A binder for this site on a bacterial glycine cleavage system H protein has to cope with mixed chemistry. The surface is mostly beta strand, with acidic and basic side chains close to aromatic and aliphatic ones, and with backbone groups available for hydrogen bonding. Charge, shape and polarity all have to be matched in a small space.

Target sequence: MRYGNADIPEDLSYTKNHLWVAIRDGVCTLGWTDYIQSNAGDVNYVELPEKGTMVDLDEDFGSIETSKWVDRLYSPVKGEVIGVNGKVISQPDLINKAPFDEGWFVRIKPNSETDSQNLMSATEYLEYLKACEEGN

The starting design is an 89-residue helical minibinder: SYPKLNPGEVKQVRKDHRMHMHNAEVYGDLAQKRYGRWLRKIAKAKRTGGTPKAMAEVAEARRIVIVTVMFHAEALAEIARTRAILEAQ

Modelled complex:
Amino acid sequence: MRYGNADIPEDLSYTKNHLWVAIRDGVCTLGWTDYIQSNAGDVNYVELPEKGTMVDLDEDFGSIETSKWVDRLYSPVKGEVIGVNGKVISQPDLINKAPFDEGWFVRIKPNSETDSQNLMSATEYLEYLKACEEGN
Amino acid sequence: SYPKLNPGEVKQVRKDHRMHMHNAEVYGDLAQKRYGRWLRKIAKAKRTGGTPKAMAEVAEARRIVIVTVMFHAEALAEIARTRAILEAQ
Repeated sequence: MRYGNADIPEDLSYTKNHLWVAIRDGVCTLGWTDYIQSNAGDVNYVELPEKGTMVDLDEDFGSIETSKWVDRLYSPVKGEVIGVNGKVISQPDLINKAPFDEGWFVRIKPNSETDSQNLMSATEYLEYLKACEEGN
Repeated sequence: SYPKLNPGEVKQVRKDHRMHMHNAEVYGDLAQKRYGRWLRKIAKAKRTGGTPKAMAEVAEARRIVIVTVMFHAEALAEIARTRAILEAQ
């Protein structure tokens, strides 16, 4: 699925803050979508938590900075950070080059499976992007 | 005084203004959080006898705070500039 030149993989879930969420064996892997990385510019710095950090729903777990944009990274689930991608800390442009592969941020083990049910499908995210650009 | 802009140029300045407002909000929040982390690095260095590694972490945390405050101030200046342009239209 695509929105303009941005890929939206159909097997992922999405947040309104432009994170993709991959769920495997009850673990959530998070990263920036192709849409946001292509619009935000080259990533220069990312700040991620330490493994073992506990996060609440909608709590920021990190931050990301480009040449023109800065944002906080918000958790879509309440849980424990069980993995952190050191490669994007040392080489932030992986987020631009491979947002769905090497460009992931963290892996979070949710406290409850029900928290992940509030995510958008690829189709819902596509409709969300259309609404945002129409409303400016 | 500021130049008169066409509708497309006005739309772009409004978009830039919203971007600067967002960046100022985020950098303001990050400055506070990063200041707290710098203080915690100082406390850790004191507890561990000021090893070279601990002191390097203190210096890096301090550098990040300074840069964050700089970007916050730049975003505030850009808000003022874009607002003045829009108000002149």

Every structure and binding outcome here is a computed prediction, not a measurement.

The binder's first helix lies across the site. Its M19, H22, N23, V26 and Y27 gather around the target's K68, W69 and V70. Further along, its D29, K33, R34 and R37 pair with opposite charges on the target. Each step edits the best design so far, which I call the template.

The first step introduces D29K and R37L, and the predicted verdict is a large impairment. Binder D29 forms a salt bridge with target R72, and binder R37 forms one with target E47. The model cannot place the variant reliably, but the chemistry suggests why it suffers: lysine would bring positive charge toward R72, and leucine has no charge to offer E47.

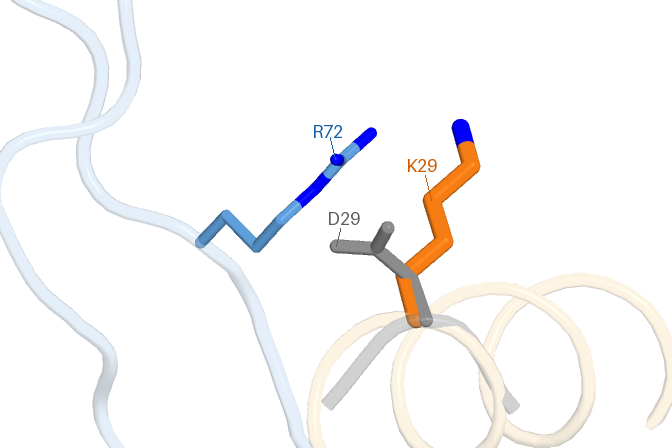
D29K near target R72, overlaid on the template's pose, with the old side chain gray, the new one orange and target residues blue. Dashes in these pictures mark polar contacts in a single prediction; the description keeps to bonds found in a majority of the models.

For the K11P and R34K variant, predicted affinity declines sharply. Binder R34 bridges to target E47 and E65 and hydrogen-bonds to S63, while K11 only grazes the target's N136. No dependable pose emerges. Lysine keeps the charge but lacks arginine's broad, forked hydrogen-bonding group, and proline can disrupt a helix, so either edit could be responsible.

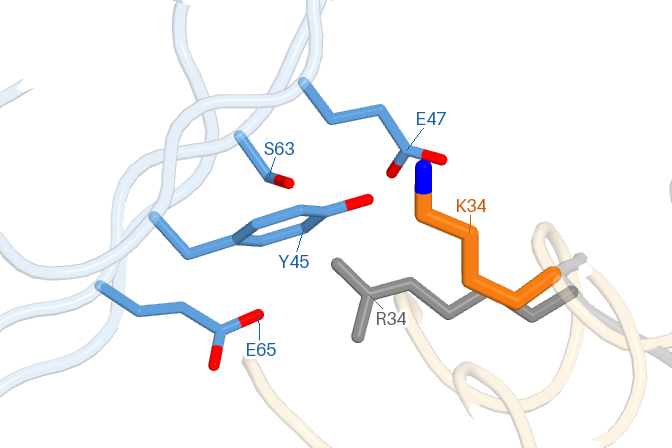
R34K overlaid on the template's pose, with target Y45, E47, S63 and E65.

With R18K and K33A, the modelled hold on the target is essentially unchanged, and the template stays. Binder position 18 has no lasting contact either way. K33 pairs with target D60 but also sits near the positive R72, and alanine gives up both. The attraction and repulsion may roughly cancel.

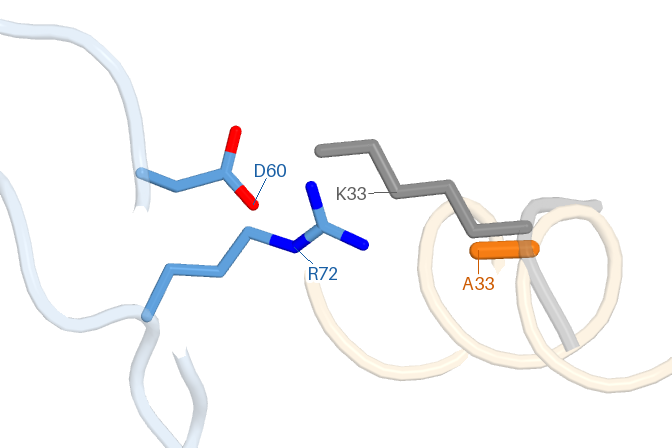
K33A with target D60 and R72.

Next come N23L, K33Q and I64W, flagged as a large predicted affinity loss. Binder N23 hydrogen-bonds to the backbone of target K68 and V70, which a leucine side chain cannot do. Glutamine removes the charge at 33, and tryptophan adds bulk to the second helix where I64 just reaches target Y45. With the pose uncertain, the lost backbone bonds are only a suspect.

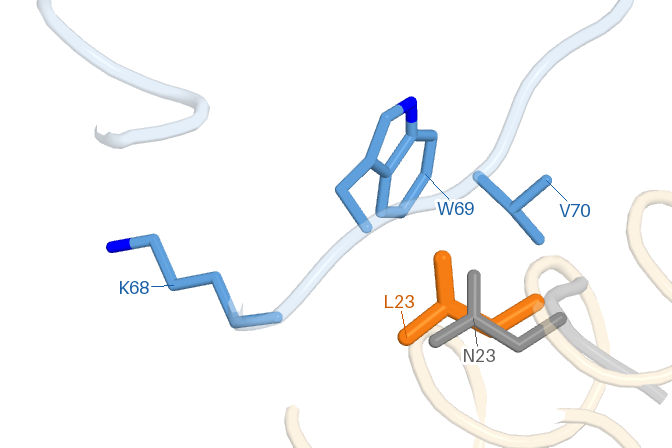
N23L overlaid on the template's pose, with target K68, W69 and V70.

The K33R, K53E and I79T variant is predicted to bind more avidly than the template, and replaces it. Binder R33 keeps lysine's salt bridge to target D60, along with its proximity to R72. Positions 53 and 79, on the second helix, make no sustained target contact before or after. These contacts do not explain the gain.

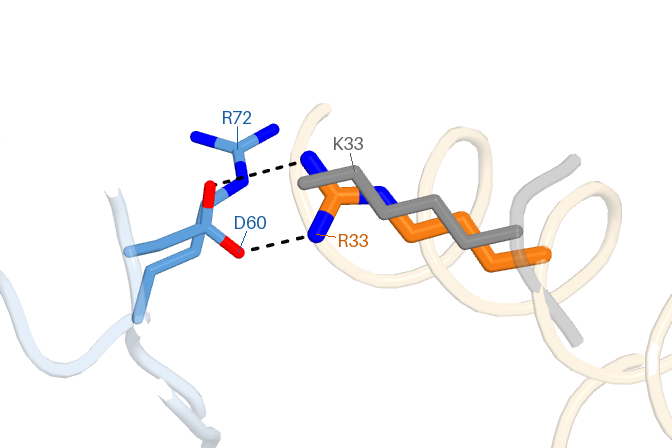
K33R with target D60 and R72.

Now take R18N and V26Q, where the predicted call is much reduced binding. Binder V26 rests against target V70 and D71. Glutamine keeps the V70 contact and adds a hydrogen bond to R72, but loses D71, while N18 gives up a faint touch on target N136. A compact nonpolar fit at 26 may be worth more than the new hydrogen bond.

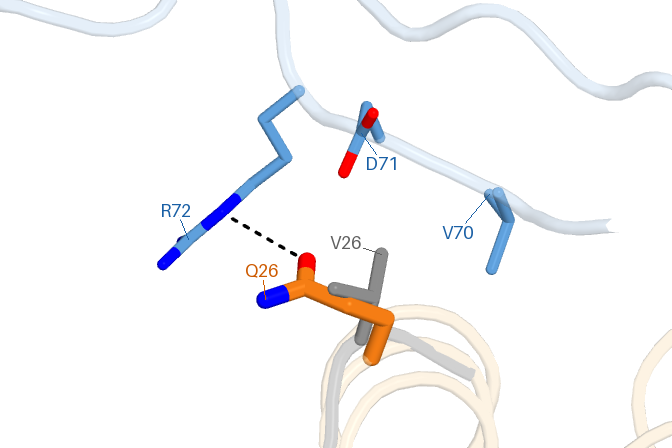
V26Q with target V70, D71 and R72.

If Y27F, R33M and R37Y are introduced, the expected result is a severe impairment. Binder Y27 lies against target E65 and V70 and hydrogen-bonds to E65, and phenylalanine lacks its hydroxyl. The other edits remove the charges facing target D60 and E47. The variant has no trustworthy pose, and the cost may come from weakening the polar pairing along this acidic stretch.

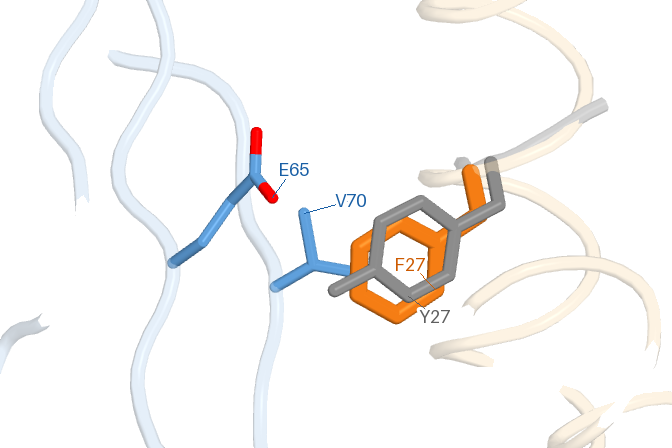
Y27F overlaid on the template's pose, with target E65 and V70.

For T48V with F71N, computed affinity improves, and both edits join the template. Binder position 48, on the first helix, stays clear of the target. Position 71, on the second, brushes target E65 as either phenylalanine or asparagine. A polar amide may be a better neighbour for that carboxylate, but the contacts show no clear cause.

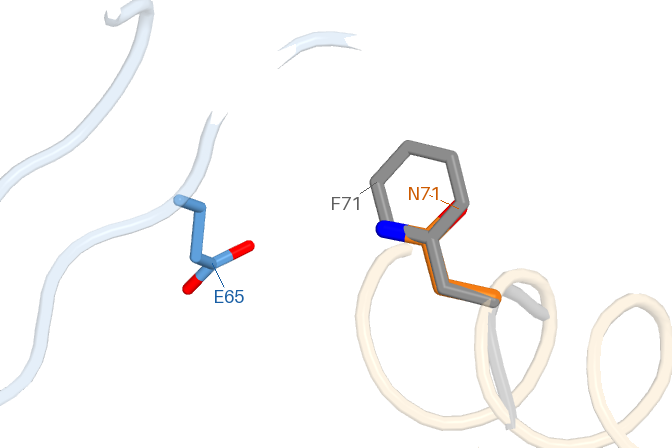
F71N with target E65.

With N23K and I64F, the predicted hold loosens greatly. Binder K23 still leans on target V70, but the hydrogen bonds to the K68 and V70 backbone are gone. F64 makes fuller contact with target Y45 than isoleucine does, evidently without rescuing the pair. As with leucine at 23, the likely problem is losing a short amide that matches the target's backbone.

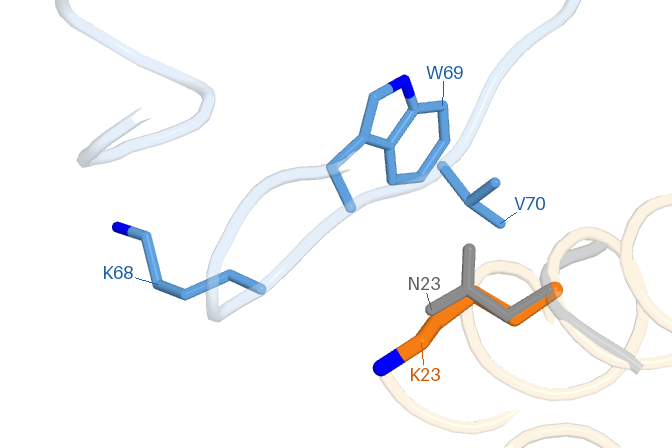
N23K with target K68, W69 and V70.

The flag on Y27K and I64R is a predicted affinity loss, plain but not drastic. Binder K27 trades tyrosine's hydrogen bond to target E65 for a salt bridge and still touches V70, while R64 settles against target Y45. That looks reasonable on paper, but the ring's packing against E65 disappears, and a flexible lysine may be a poor substitute for it.

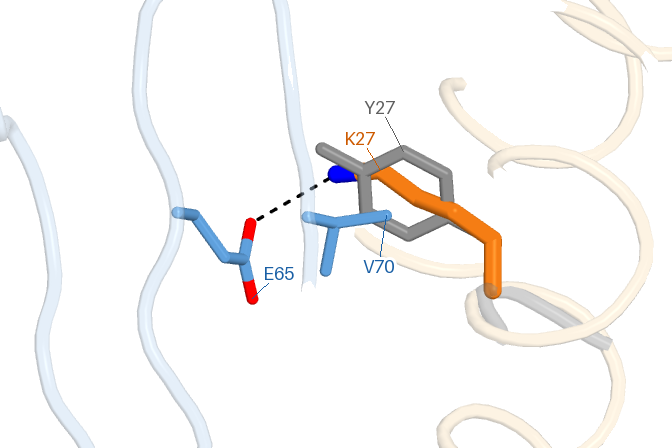
Y27K with target E65 and V70.

The N23D, R34K and I64L variant is expected to bind far less avidly than the template. The model finds no convincing placement. Aspartate has the shape of binder N23 but cannot donate a hydrogen bond to a backbone carbonyl, and lysine again replaces the arginine serving target E47, S63 and E65. The leucine swap near target Y45 looks milder, though its effect cannot be separated.

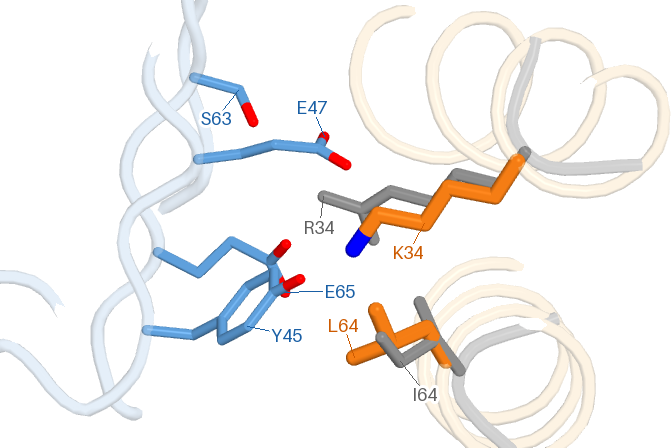
R34K and I64L overlaid on the template's pose, with target Y45, E47, S63 and E65.

On to P7A and R33I, which the model calls as enhancing binding, so both are carried forward. Binder I33 only skims target D60 and R72, giving up the salt bridge and the nearby like charge together. This agrees with the earlier hint from alanine that the bridge is dispensable. A7 makes no regular target contact but may steady the first helix, so the credit could belong to either edit.

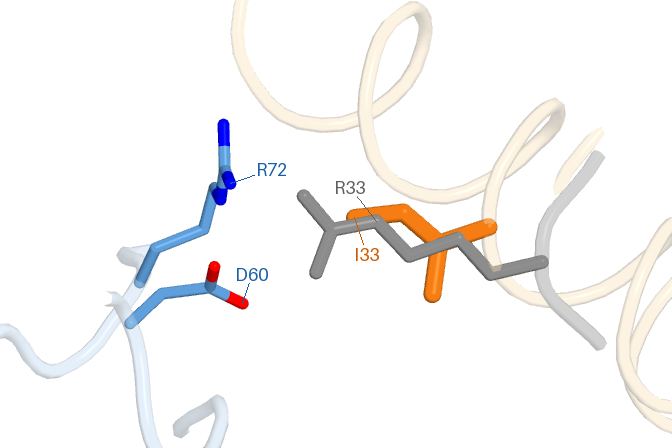
R33I with target D60 and R72.

If H22W and I33Q go in, the computed verdict is a heavy impairment. Binder H22 sits against target W69 and hydrogen-bonds to the V70 backbone. Tryptophan keeps the bond but loses the W69 contact, which binder N23 picks up, and binder V26 slips away from target D71. Q33 remains as marginal a contact as isoleucine. The rearrangement suggests that the larger ring fits poorly.

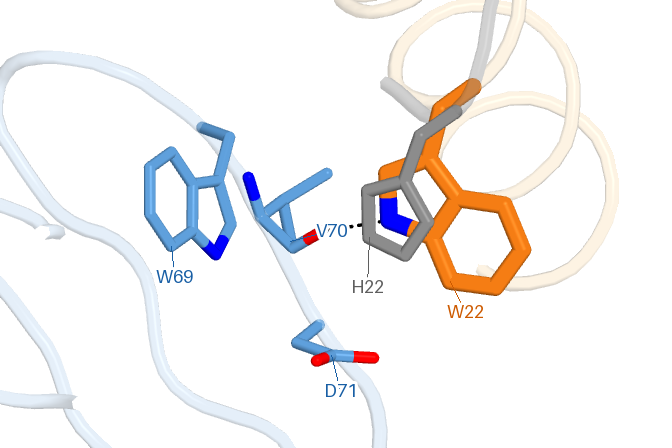
H22W with target W69, V70 and D71.

For H22Y with I33V, predicted affinity falls steeply. This time the binding geometry is unresolved. Valine only trims a binder side chain that hardly reaches target D60 and R72. Tyrosine is the likelier cause, being larger than histidine and lacking a ring nitrogen to bond with the target's V70 backbone.

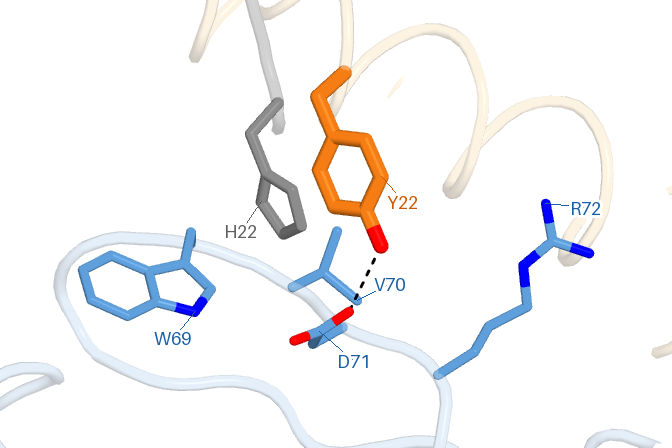
H22Y with target W69, V70, D71 and R72.

With V26F and R37M, the modelled hold becomes much looser. There is no reliable pose to inspect. Phenylalanine may crowd the spot where binder V26 meets target V70 and D71, which would fit with the longer glutamine also faring badly there. Methionine, like leucine and tyrosine before it, cannot keep R37's salt bridge to target E47.

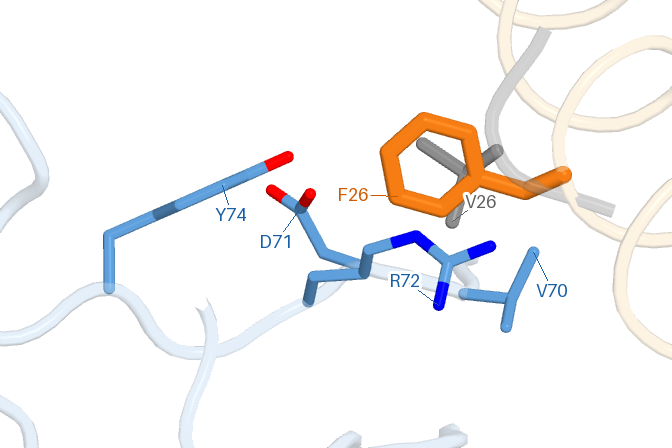
V26F overlaid on the template's pose, with target V70, D71, R72 and Y74.

D29R and L30F draw a flag for a major predicted affinity loss. The model cannot settle on a placement. Arginine at binder position 29 would face target R72 with like charge, as lysine would, and phenylalanine may be too bulky where L30 lies against the small target S63.

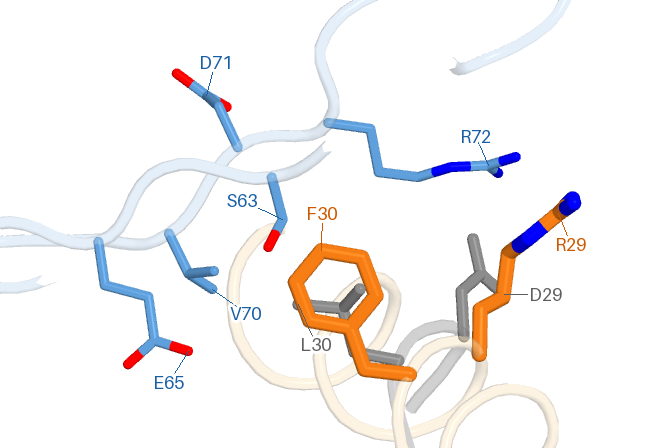
L30F and D29R overlaid on the template's pose, with target S63, E65, V70, D71 and R72.

The D29E and R34Q variant is predicted to bind much less avidly than the template. Binder E29 preserves the salt bridge to target R72 and adds packing against it. Q34, however, keeps only a hydrogen bond to target E47, losing arginine's salt bridges and its bond to S63. Binder H22 also gains a hydrogen bond to target D71 and cedes its W69 contact to N23. The depleted network at 34 is the most plausible cause.

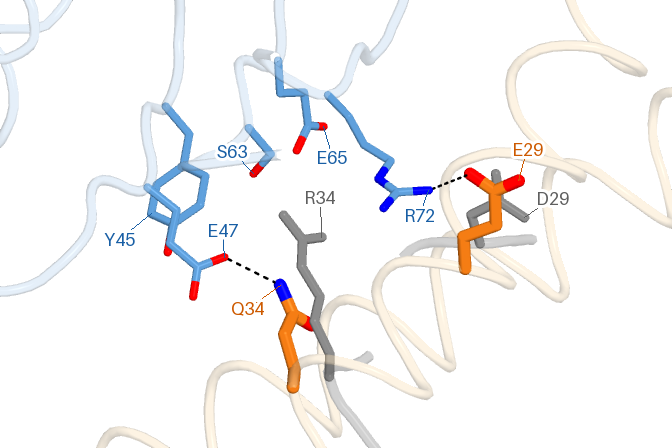
R34Q and D29E with target Y45, E47, S63, E65 and R72.

The best design overall carries P7A, K33I, T48V, K53E, F71N and I79T. Its modelled interface is confident, and it is predicted to bind far better than the start.

Final sequence: SYPKLNAGEVKQVRKDHRMHMHNAEVYGDLAQIRYGRWLRKIAKAKRVGGTPEAMAEVAEARRIVIVTVMNHAEALAETARTRAILEAQ

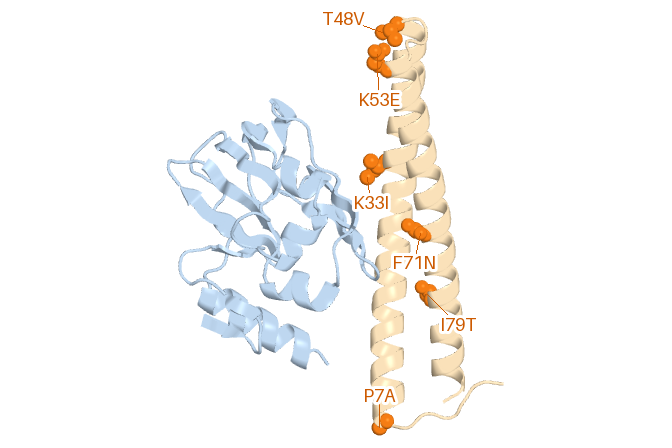
The final complex, with the target pale blue, the binder pale orange and side chains that differ from the start as orange spheres.

The predictions favor keeping the central face of the first helix intact, with gains coming at its edge or away from the target. Since edits always come in groups, the preferences at single positions are inferences.

Around target K68 to D71, the favored binder has histidine at 22 and asparagine at 23 to bond with the backbone, and a compact valine at 26. M19 covers K68 and W69, though it is never varied. Tyrosine at 27 offers packing against V70 and a hydroxyl for E65, and leucine at 30 fits against S63. Among the charges, the predictions favor an acid at 29 for target R72, arginine at 34 for E47, S63 and E65, and arginine at 37 for E47. Position 33 needs no charge.

They weigh against larger rings at 22, 26 or 30, replacing the amide at 23, putting positive charge at 29, and giving up either arginine, even for lysine at 34.